Tuning a minibinder for a YbjN domain-containing protein, change by change

The target is a YbjN domain-containing protein from Erythrobacteraceae, and the binder is a minibinder of 86 residues built from three helices. Everything below is computed, not measured: the structures are models, and the outcomes come from a model's own rating of the interface.

Target sequence: MFKAIASLTAITLFAAPTLSQENGLMISAADPQGIVSVMEMAGYEAELDQDGSDDPMIITELNGWQARVLFYGCDAESHDGCGSLQLLGGFDRAKPWTAEEAIQISAQYRYSSVWLDEEGDPFIQWDIVTGDGIPAKVYLRSLREFAQALSNAAAMVFEEENSEEGE

Starting binder sequence: SEALIEELKELLKLMKEARKEHKEELEELEEDGDADEDDLEEVKESLRVLDMNIKMADEVLKDDDATDEEKAEVIARMYFFFFVMN

Predicted complex (target, then binder):
């Protein structure tokens, strides 16, 4: 009983039949909890929450920086059936960025689109269309690359702190 | 159950072997002046997840009060590594 149950339990976790396909386990913006589960199994923090429009949102931390996974293309009333994701990161800053600083990051690093809010606070984003689903491996690759872009942007932000006074 | 414990131990052995292989791959990539940065980061990510899973398995195996659900969850994470990440 013990060995047979343990073996069946491990096999019936059953990612294996899905993995007989080229790409294995799939994720979709229509299934936010599925994305949370994939992120947690890959070693990321992931907390499911809602944004200001009541659409799903995932709170995470990438390379020590706070980040969000935003959901778009959702039904306006149920907030279900979302079609795409946006990875989003931002920084606490003592002073605003210039447009030149934002352009440098966007031009220098892949997986980053930088914009400034009205106060000059930088946000870095990367959109992912999931459609009927994409492989979890593809999503995790995009997440890893975005996390690196976030670290690169953070290094630029703290370059001034080294030369100034973090007052 | 004893069956879950035995499966954890078998998977743990496989993960330690995989960790050794990934460490060797990382050393080769770091010595290669032409190594792709994306390949380096992928191997480093795999090593972090391997270390996490090995630690979780060790902790569950040492804990006499660990439930079968807790053991099965660690087994699931180990299979996720082999079938999704690796």
């Amino acid at each position: 009983m013990f060995k047979a149950i343990a073996s069946l339990t491990a096999i019936t976790l059953f990612a294996a039949p899905t993995l007989s396909q080229e790409n294995g386990l799939m994720i979709s913006a229509a299934d936010p909890q599925g994305i949370v589960s994939v992120m947690e199994m890959a070693g990321y923090e992931a907390e499911l929450d809602q944004d200001g429009s009541d659409d799903p949102m995932i709170i995470t931390e990438l390379n020590g920086w706070q980040a969000r996974v935003l959901f778009y293309g959702c039904d306006a009333e149920s907030h279900d059936g979302c079609g795409s994701l946006q990875l989003l990161g931002g920084f606490d800053r003592a002073k605003p960025w210039t447009a030149e600083e934002a352009i440098q990051i966007s031009a220098q690093y892949r997986y980053s689109s930088v914009w400034l809010d009205e106060e000059g606070d930088p946000f870095i984003q990367w959109d992912i269309v999931t459609g009927d689903g994409i492989p979890a491996k593809v999503y995790l690759r995009s997440l890893r690359e975005f996390a690196q872009a976030l670290s690169n942007a953070a290094a630029m932000v703290f370059e001034e702190e080294n030369s100034e006074e973090g007052e | 159950s004893e069956a879950l414990i035995e499966e954890l131990k078998e998977l743990l052995k496989l993960m330690k072997e995989a960790r050794k292989e990934h460490k060797e791959e990382l050393e080769e990539l770091e010595e290669d002046g032409d190594a792709d940065e994306d390949d380096l980061e992928e191997v480093k990510e795999s090593l972090r997840v391997l270390d996490m899973n090995i630690k979780m398995a060790d902790e569950v195996l040492k804990d006499d009060d660990a439930t079968d659900e807790e053991k099965a969850e660690v087994i699931a994470r180990m299979y996720f590594f082999f079938f999704v990440m690796n």

The modelled site on the target combines a greasy patch (Leu25, Val38, Met41, Ala42 and Leu140) with a charged stretch (Arg141, Arg144 and Glu145). In the starting design, helix 3 of the binder set Phe80 into the greasy patch, with Arg77 against the target's Met41. Helix 2 covered the charged side. There the binder's Glu45 paired with the target's Arg144 and hydrogen-bonded to Tyr44, and Glu42 lay against Arg144. Binder Val49 and Met85 touched Ala42, Met52 touched Gly43, and Asp38 sat close to the target's Glu145, two like charges side by side.

Each mutant below was built on the working design, meaning the best design up to that point.

1. The first mutant combined p.Asp38Ile and p.Glu45Gln, both on helix 2 of the binder. The pair is predicted to improve binding, and it became the working design. Asp38 had faced a like charge in the target's Glu145, whereas Ile38 packed against Arg141, Glu145 and Gln148. Gln45 gave up the salt bridge with Arg144 but hydrogen-bonded to the Ala42 backbone, Tyr44 and Arg144, while the binder's Glu42 formed a salt bridge with Arg144. Relief of the repulsion at 38 probably helped, though the two changes were not separated.

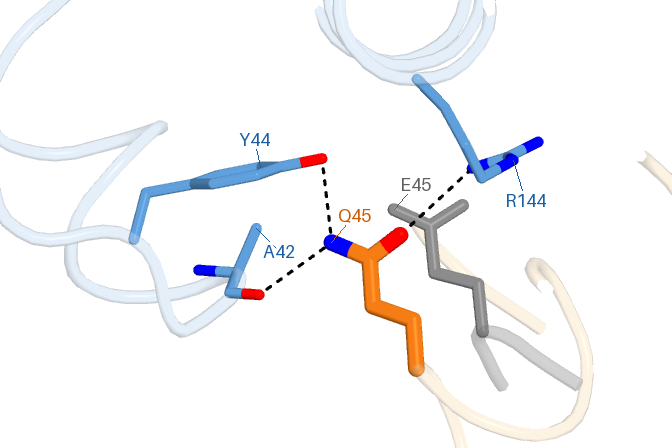
Close-up of p.Glu45Gln with target residues Ala42, Tyr44 and Arg144; the old side chain is gray, the new one orange and the target blue. In every panel, a dashed line is a polar contact in that particular model; a bond that most other predictions lack is treated as absent in the text.

2. Next came p.Glu42Tyr on helix 2 with p.Val84Phe near the end of helix 3. Together they are predicted to be strongly unfavorable for binding, so the working design stood. Tyr42 still lay against the target's Arg144 but could not keep the salt bridge Glu42 had made, a likely part of the loss. Phe84 swapped Val84's contact with Ala136 for Glu22 and Leu25, and kept Lys137. The share owed to each change is unknown.

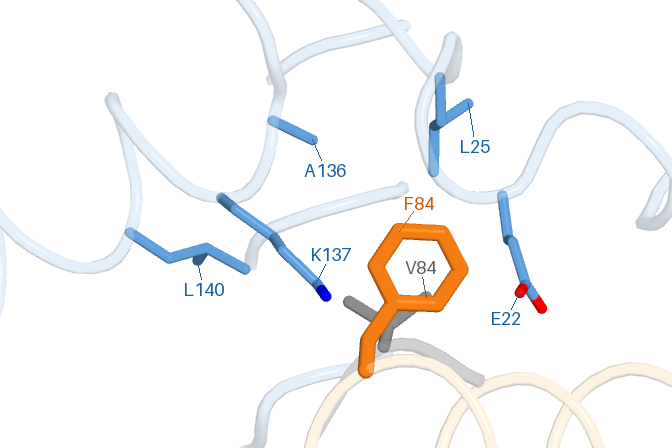
Close-up of p.Val84Phe with target residues Glu22, Leu25, Ala136, Lys137 and Leu140.

3. This mutant carried p.Glu7Asp on helix 1 and p.Ala72Thr on helix 3. The pair appears inconsequential for predicted binding, and it was not carried forward. Glu7 had only grazed the target's Leu8 and Ile11, and the shorter Asp7 had no lasting contact. Position 72 touched nothing before or after. Changes this far from the main contacts would be expected to matter little.

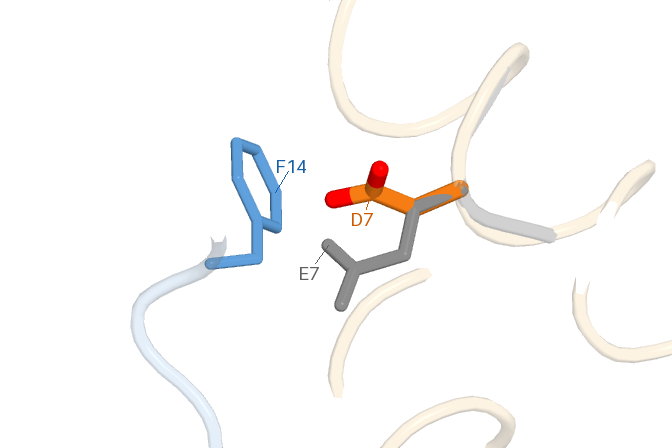
Close-up of p.Glu7Asp with target residue Phe14, the old binder laid onto the new pose.

4. Here p.Gln45Ala on helix 2 was joined by p.Ala76Ser on helix 3. In the model, the pair likely disfavors complex formation, and by a wide margin, so it was dropped. Gln45 had been hydrogen-bonded to the Ala42 backbone, Tyr44 and Arg144 of the target. Ala45, with no polar group in its side chain, made none of these contacts. Position 76 touched nothing in either version, so the loss at 45 is the more plausible cause.

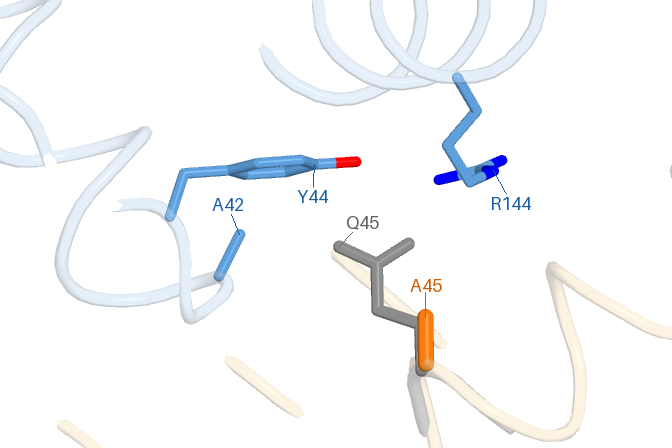
Close-up of p.Gln45Ala with target residues Ala42, Tyr44 and Arg144.

5. Two changes at the tail end of the binder followed: p.Phe83Ala on helix 3 and p.Met85Phe in the closing loop. In silico, the pair should raise affinity for the target, and the working design now included both. The direct contacts hardly explain it: Phe85 touched Ala42 much as Met85 had, and Ala83 only brushed Lys137. The pose also shifted, however, and the binder's Asp36 and Asp39 both formed salt bridges with the target's Arg141. That added charge pairing may account for the gain.

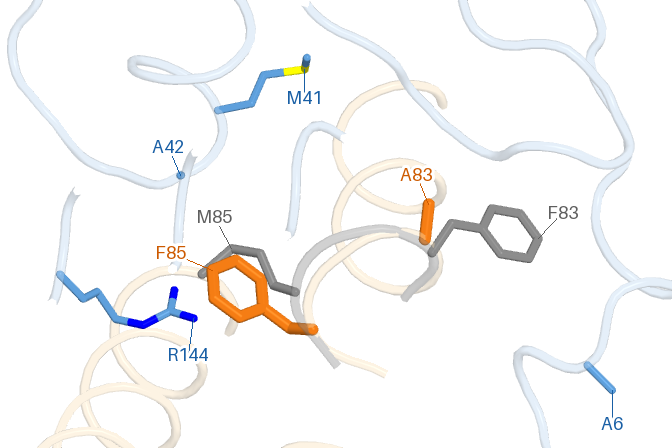
Close-up of p.Met85Phe and p.Phe83Ala with target residues Ala6, Met41, Ala42 and Arg144.

6. The next mutant held p.Ser46Ile and p.Met52Asp, both on helix 2. If this pair is applied to the binder, binding is predicted to go down, and the working design was kept. Position 46 had no contact either way. Met52 had lightly touched the target's Glu40 and Met41, and Asp52 touched neither. An acidic side chain is a poor match for that acidic and greasy neighborhood, which may be why. In the shifted pose, Arg77 also lost Met41 and Phe80 lost Ala42.

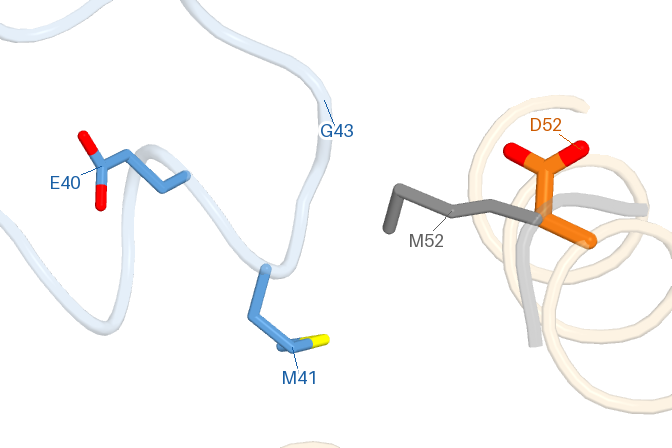
Close-up of p.Met52Asp with target residues Glu40, Met41 and Gly43.

7. This time the changes were p.Glu41Asn on helix 2 and p.Phe80Tyr on helix 3. Together they are predicted to weaken binding severely, and they were not kept. Phe80 had filled the patch formed by the target's Leu25, Val38, Met41 and Ala42, while Glu41 only grazed Arg144. The mutant's placement was too uncertain to read any new contacts from it. A hydroxyl group pushed into a greasy patch is a reasonable suspect, but no more than that.

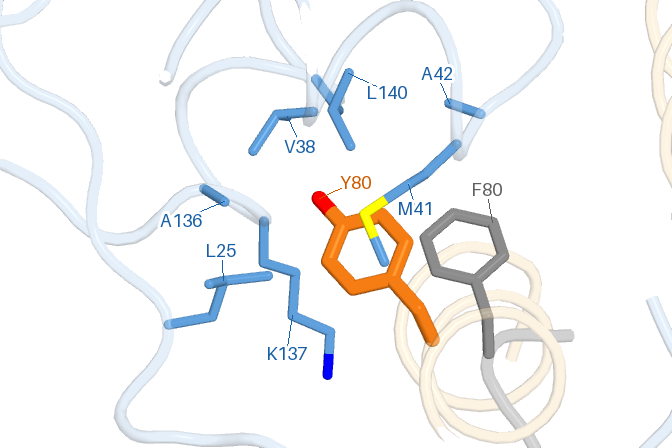
Close-up of p.Phe80Tyr with target residues Leu25, Val38, Met41, Ala42, Ala136, Lys137 and Leu140.

8. Position 80 changed again, as p.Phe80Ile, together with p.Glu37Ser at the start of helix 2. The pair is predicted to be highly unfavorable for binding, and the working design stayed as it was. Ile80 is greasy too, but it reached only Leu25 and Met41, missing Val38 and Ala42. Ser37 lost the hydrogen bond Glu37 had made to the target's Gln148. Both smaller side chains gave up contact, so either or both could be responsible.

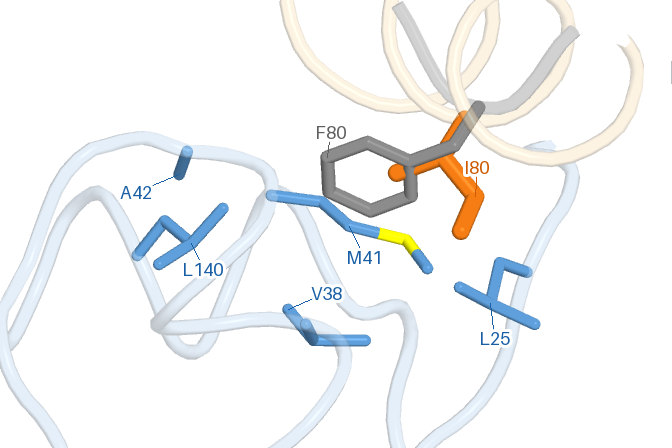
Close-up of p.Phe80Ile with target residues Leu25, Val38, Met41, Ala42 and Leu140.

9. Then came p.Glu21Ile on helix 1 and p.Ala76Thr on helix 3. The pair appears beneficial to predicted binding, and both changes entered the working design. The contacts do not show why. Glu21 had lain against the target's Phe2, a contact Ile21 did not keep, and Thr76 gained only a slight touch on Met41.

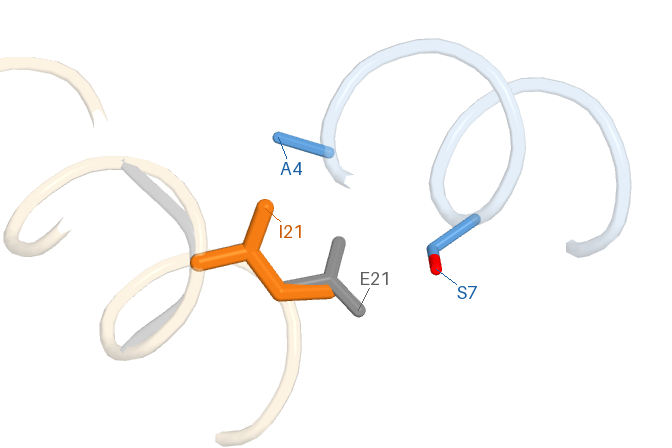
Close-up of p.Glu21Ile with target residues Ala4 and Ser7, the old binder laid onto the new pose.

10. Here p.Gln45Glu restored the starting residue on helix 2, alongside p.Glu25Ala on helix 1. In the model, the pair likely disfavors complex formation to a large degree, and it was set aside. Glu45 regained a salt bridge with the target's Arg144 and kept its hydrogen bond to Tyr44, but lost the one to the Ala42 backbone. Asp39 also lost its salt bridge with Arg141. Position 25 touched nothing, so the loss of Gln45's fuller bonding is the likelier factor.

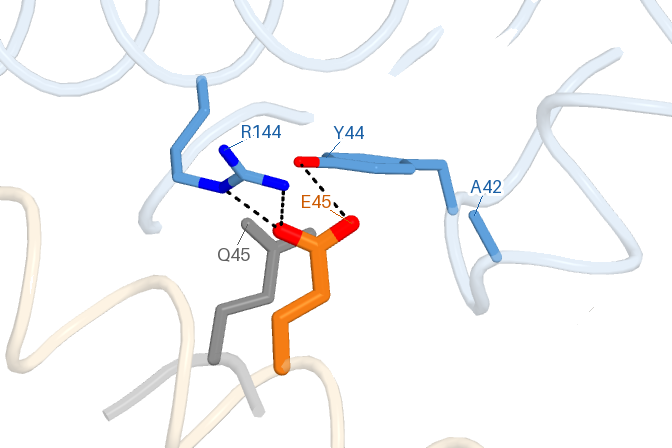
Close-up of p.Gln45Glu with target residues Ala42, Tyr44 and Arg144.

11. The same p.Gln45Glu appeared with a different partner, p.Leu29Met on helix 1. In silico, this pair should lower affinity for the target considerably, so the working design remained. Glu45 made the same contacts as in the previous mutant, again without the Ala42 backbone. This time Glu42 lost its own salt bridge with Arg144, perhaps because two acids were competing for one arginine. Position 29 had no contact before or after.

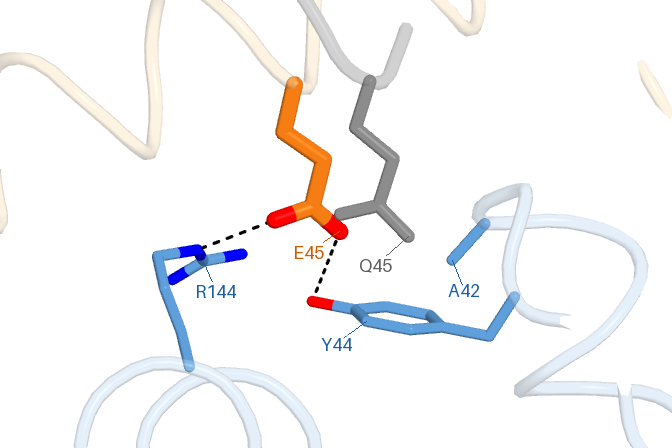
Close-up of p.Gln45Glu, here paired with p.Leu29Met, with target residues Ala42, Tyr44 and Arg144.

12. This mutant paired p.Gln45Trp on helix 2 with p.Val84Ile on helix 3. If the two are applied to the binder, binding is predicted to go down sharply, and they were rejected. Trp45 packed on Ala42, Tyr44 and Arg144 and still hydrogen-bonded to the Ala42 backbone, but the hydrogen bonds to Tyr44 and Arg144 were gone. Extra bulk apparently did not make up for lost polar contacts. Ile84 touched Leu140 just as Val84 had.

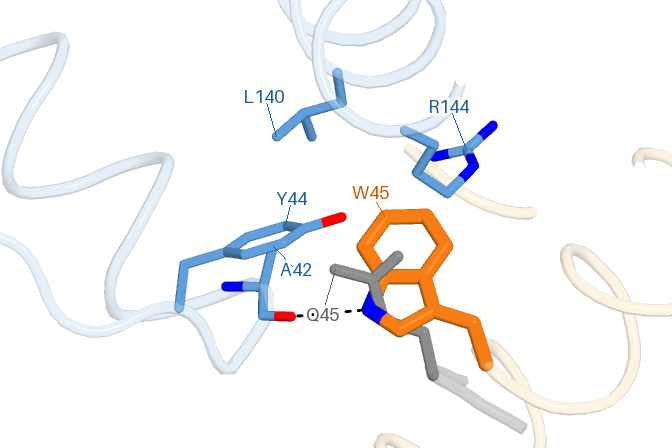
Close-up of p.Gln45Trp with target residues Ala42, Tyr44, Leu140 and Arg144.

13. Two neighbors on helix 3 changed next, p.Phe80Tyr and p.Phe81Tyr. Together they are predicted to weaken binding greatly, and the working design was unchanged. Tyr80 kept Leu25 and Met41 but lost Val38 and Ala42, in keeping with a polar hydroxyl suiting a greasy patch poorly. Position 81 had no steady contact in either form.

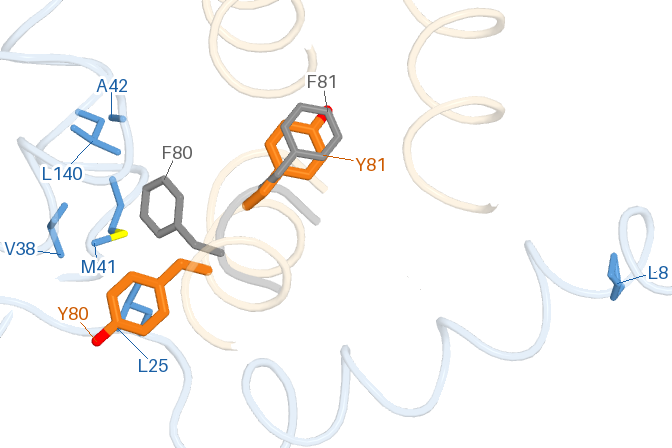
Close-up of p.Phe80Tyr and p.Phe81Tyr with target residues Leu8, Leu25, Val38, Met41, Ala42 and Leu140.

14. Another adjacent pair on helix 3 followed: p.Thr76Tyr and p.Arg77Lys. The pair is predicted to be unfavorable for binding and was not adopted. Tyr76 packed more fully on the target's Met41 than Thr76 had, and Lys77 kept Arg77's contact with the same residue. The only recorded loss was Ile38's contact with Arg144, so the local contacts leave the result largely unexplained.

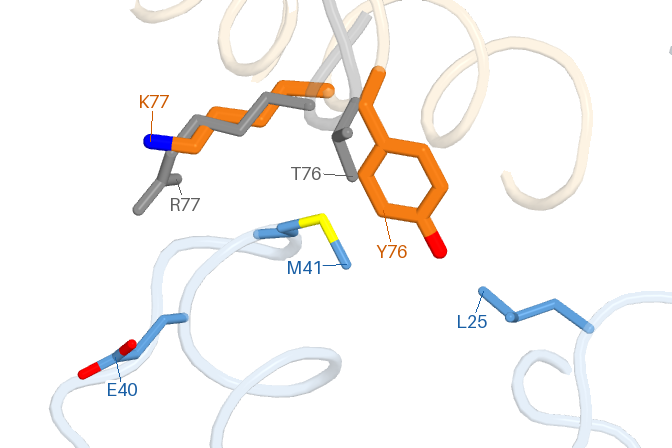
Close-up of p.Thr76Tyr and p.Arg77Lys with target residues Leu25, Glu40 and Met41.

15. This one combined p.Glu28Leu on helix 1 with p.Glu42Val on helix 2. The pair appears highly detrimental to predicted binding, and the working design held. Val42 still touched the target's Arg144 but, having no charge, could not form Glu42's salt bridge. Asp39's salt bridge with Arg141 disappeared as well. Position 28 touched nothing in either version, which makes the lost charge at 42 the more plausible cause.

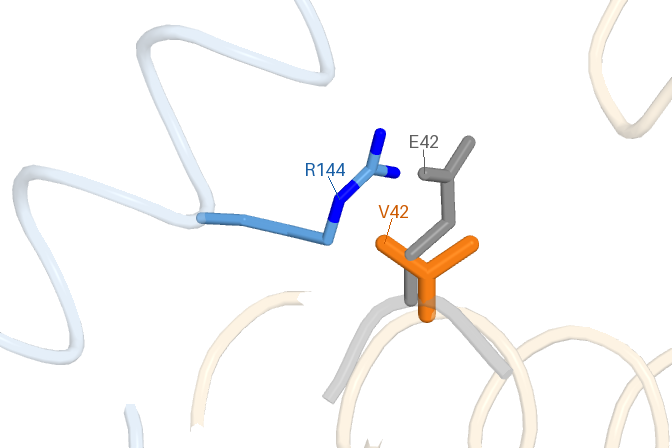
Close-up of p.Glu42Val with target residue Arg144.

16. The changes here were p.Ala18Asn on helix 1 and p.Asn86Thr at the very end of the binder. In the model, the pair likely leaves complex formation unaffected, and it was not carried forward. Position 18 had no contact before or after, and Thr86 merely brushed the target's Lys137. With so little contact at stake, a flat result is unsurprising.

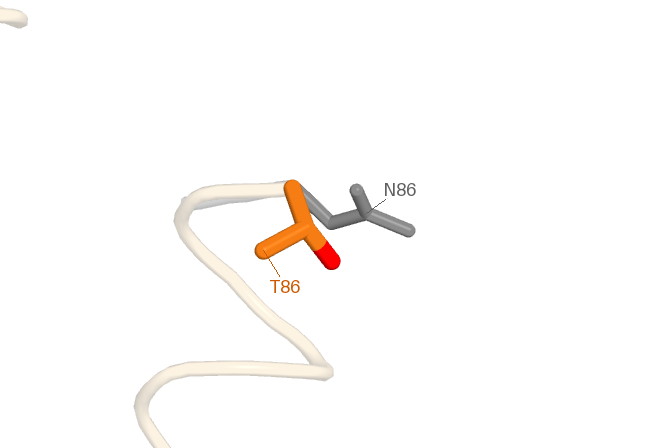
Close-up of p.Asn86Thr, the old binder laid onto the new pose, with no target residue close enough to be drawn.

17. This mutant carried p.Tyr79Gln on helix 3 and p.Phe85Met, which restored the starting residue in the closing loop. In silico, the pair should lower affinity for the target, and the working design was retained. Met85 packed on Ala42 more firmly than Phe85 had, and position 79 had no steady contact either way. Val84 moved from Leu140 to Ala136 and Lys137, and Ile38 lost Arg144. None of this clearly explains the drop.

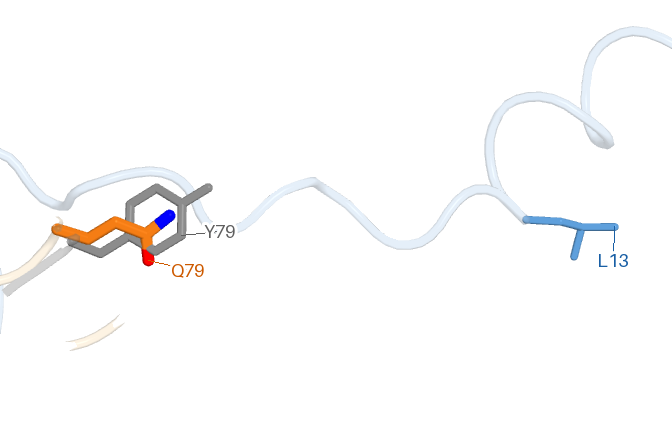
Close-up of p.Tyr79Gln with target residue Leu13.

The best design overall is therefore the one from the ninth mutant. It carries p.Glu21Ile, p.Asp38Ile, p.Glu45Gln, p.Ala76Thr, p.Phe83Ala and p.Met85Phe, and is predicted to bind far better than the start.

Final binder sequence: SEALIEELKELLKLMKEARKIHKEELEELEEDGDADEIDLEEVKQSLRVLDMNIKMADEVLKDDDATDEEKAEVITRMYFFFAVFN

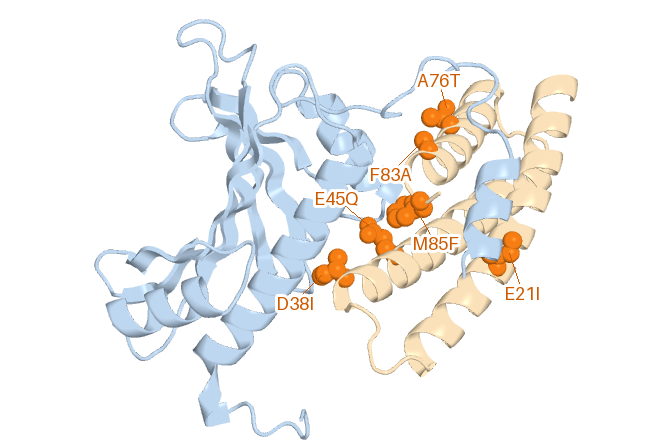
The whole final complex, with the target pale blue, the binder pale orange and the side chains that differ from the start shown as orange spheres.

What does this target want from a binder? The predictions favor a large, purely greasy aromatic at position 80, set against the target's Leu25, Val38, Met41 and Ala42. Every mutant with Tyr or Ile there fell far behind, although each carried a second change.

At position 45 they favor a neutral side chain that can hydrogen-bond to the Ala42 backbone, Tyr44 and Arg144 together. Ala, Glu and Trp each lost part or all of that set, and all scored far worse, again in company.

At position 42 they favor an acid to pair with Arg144, since Tyr and Val kept the touch but not the charge. Asp36 and Asp39 appear to play a similar role opposite Arg141, though neither was changed directly. Near Glu145, a greasy residue at 38 looks better than an acid, and Glu37 probably earns its place through Gln148.

The signals elsewhere are softer. An acid at 52, near Glu40, is best avoided. Phe85 came with a gain when it arrived and a loss when it left, but its contacts do not say why, and the benefit seen with Ile21 and Thr76 is equally unexplained. Because the changes always came in pairs, testing them singly would be the natural way to firm up these lessons.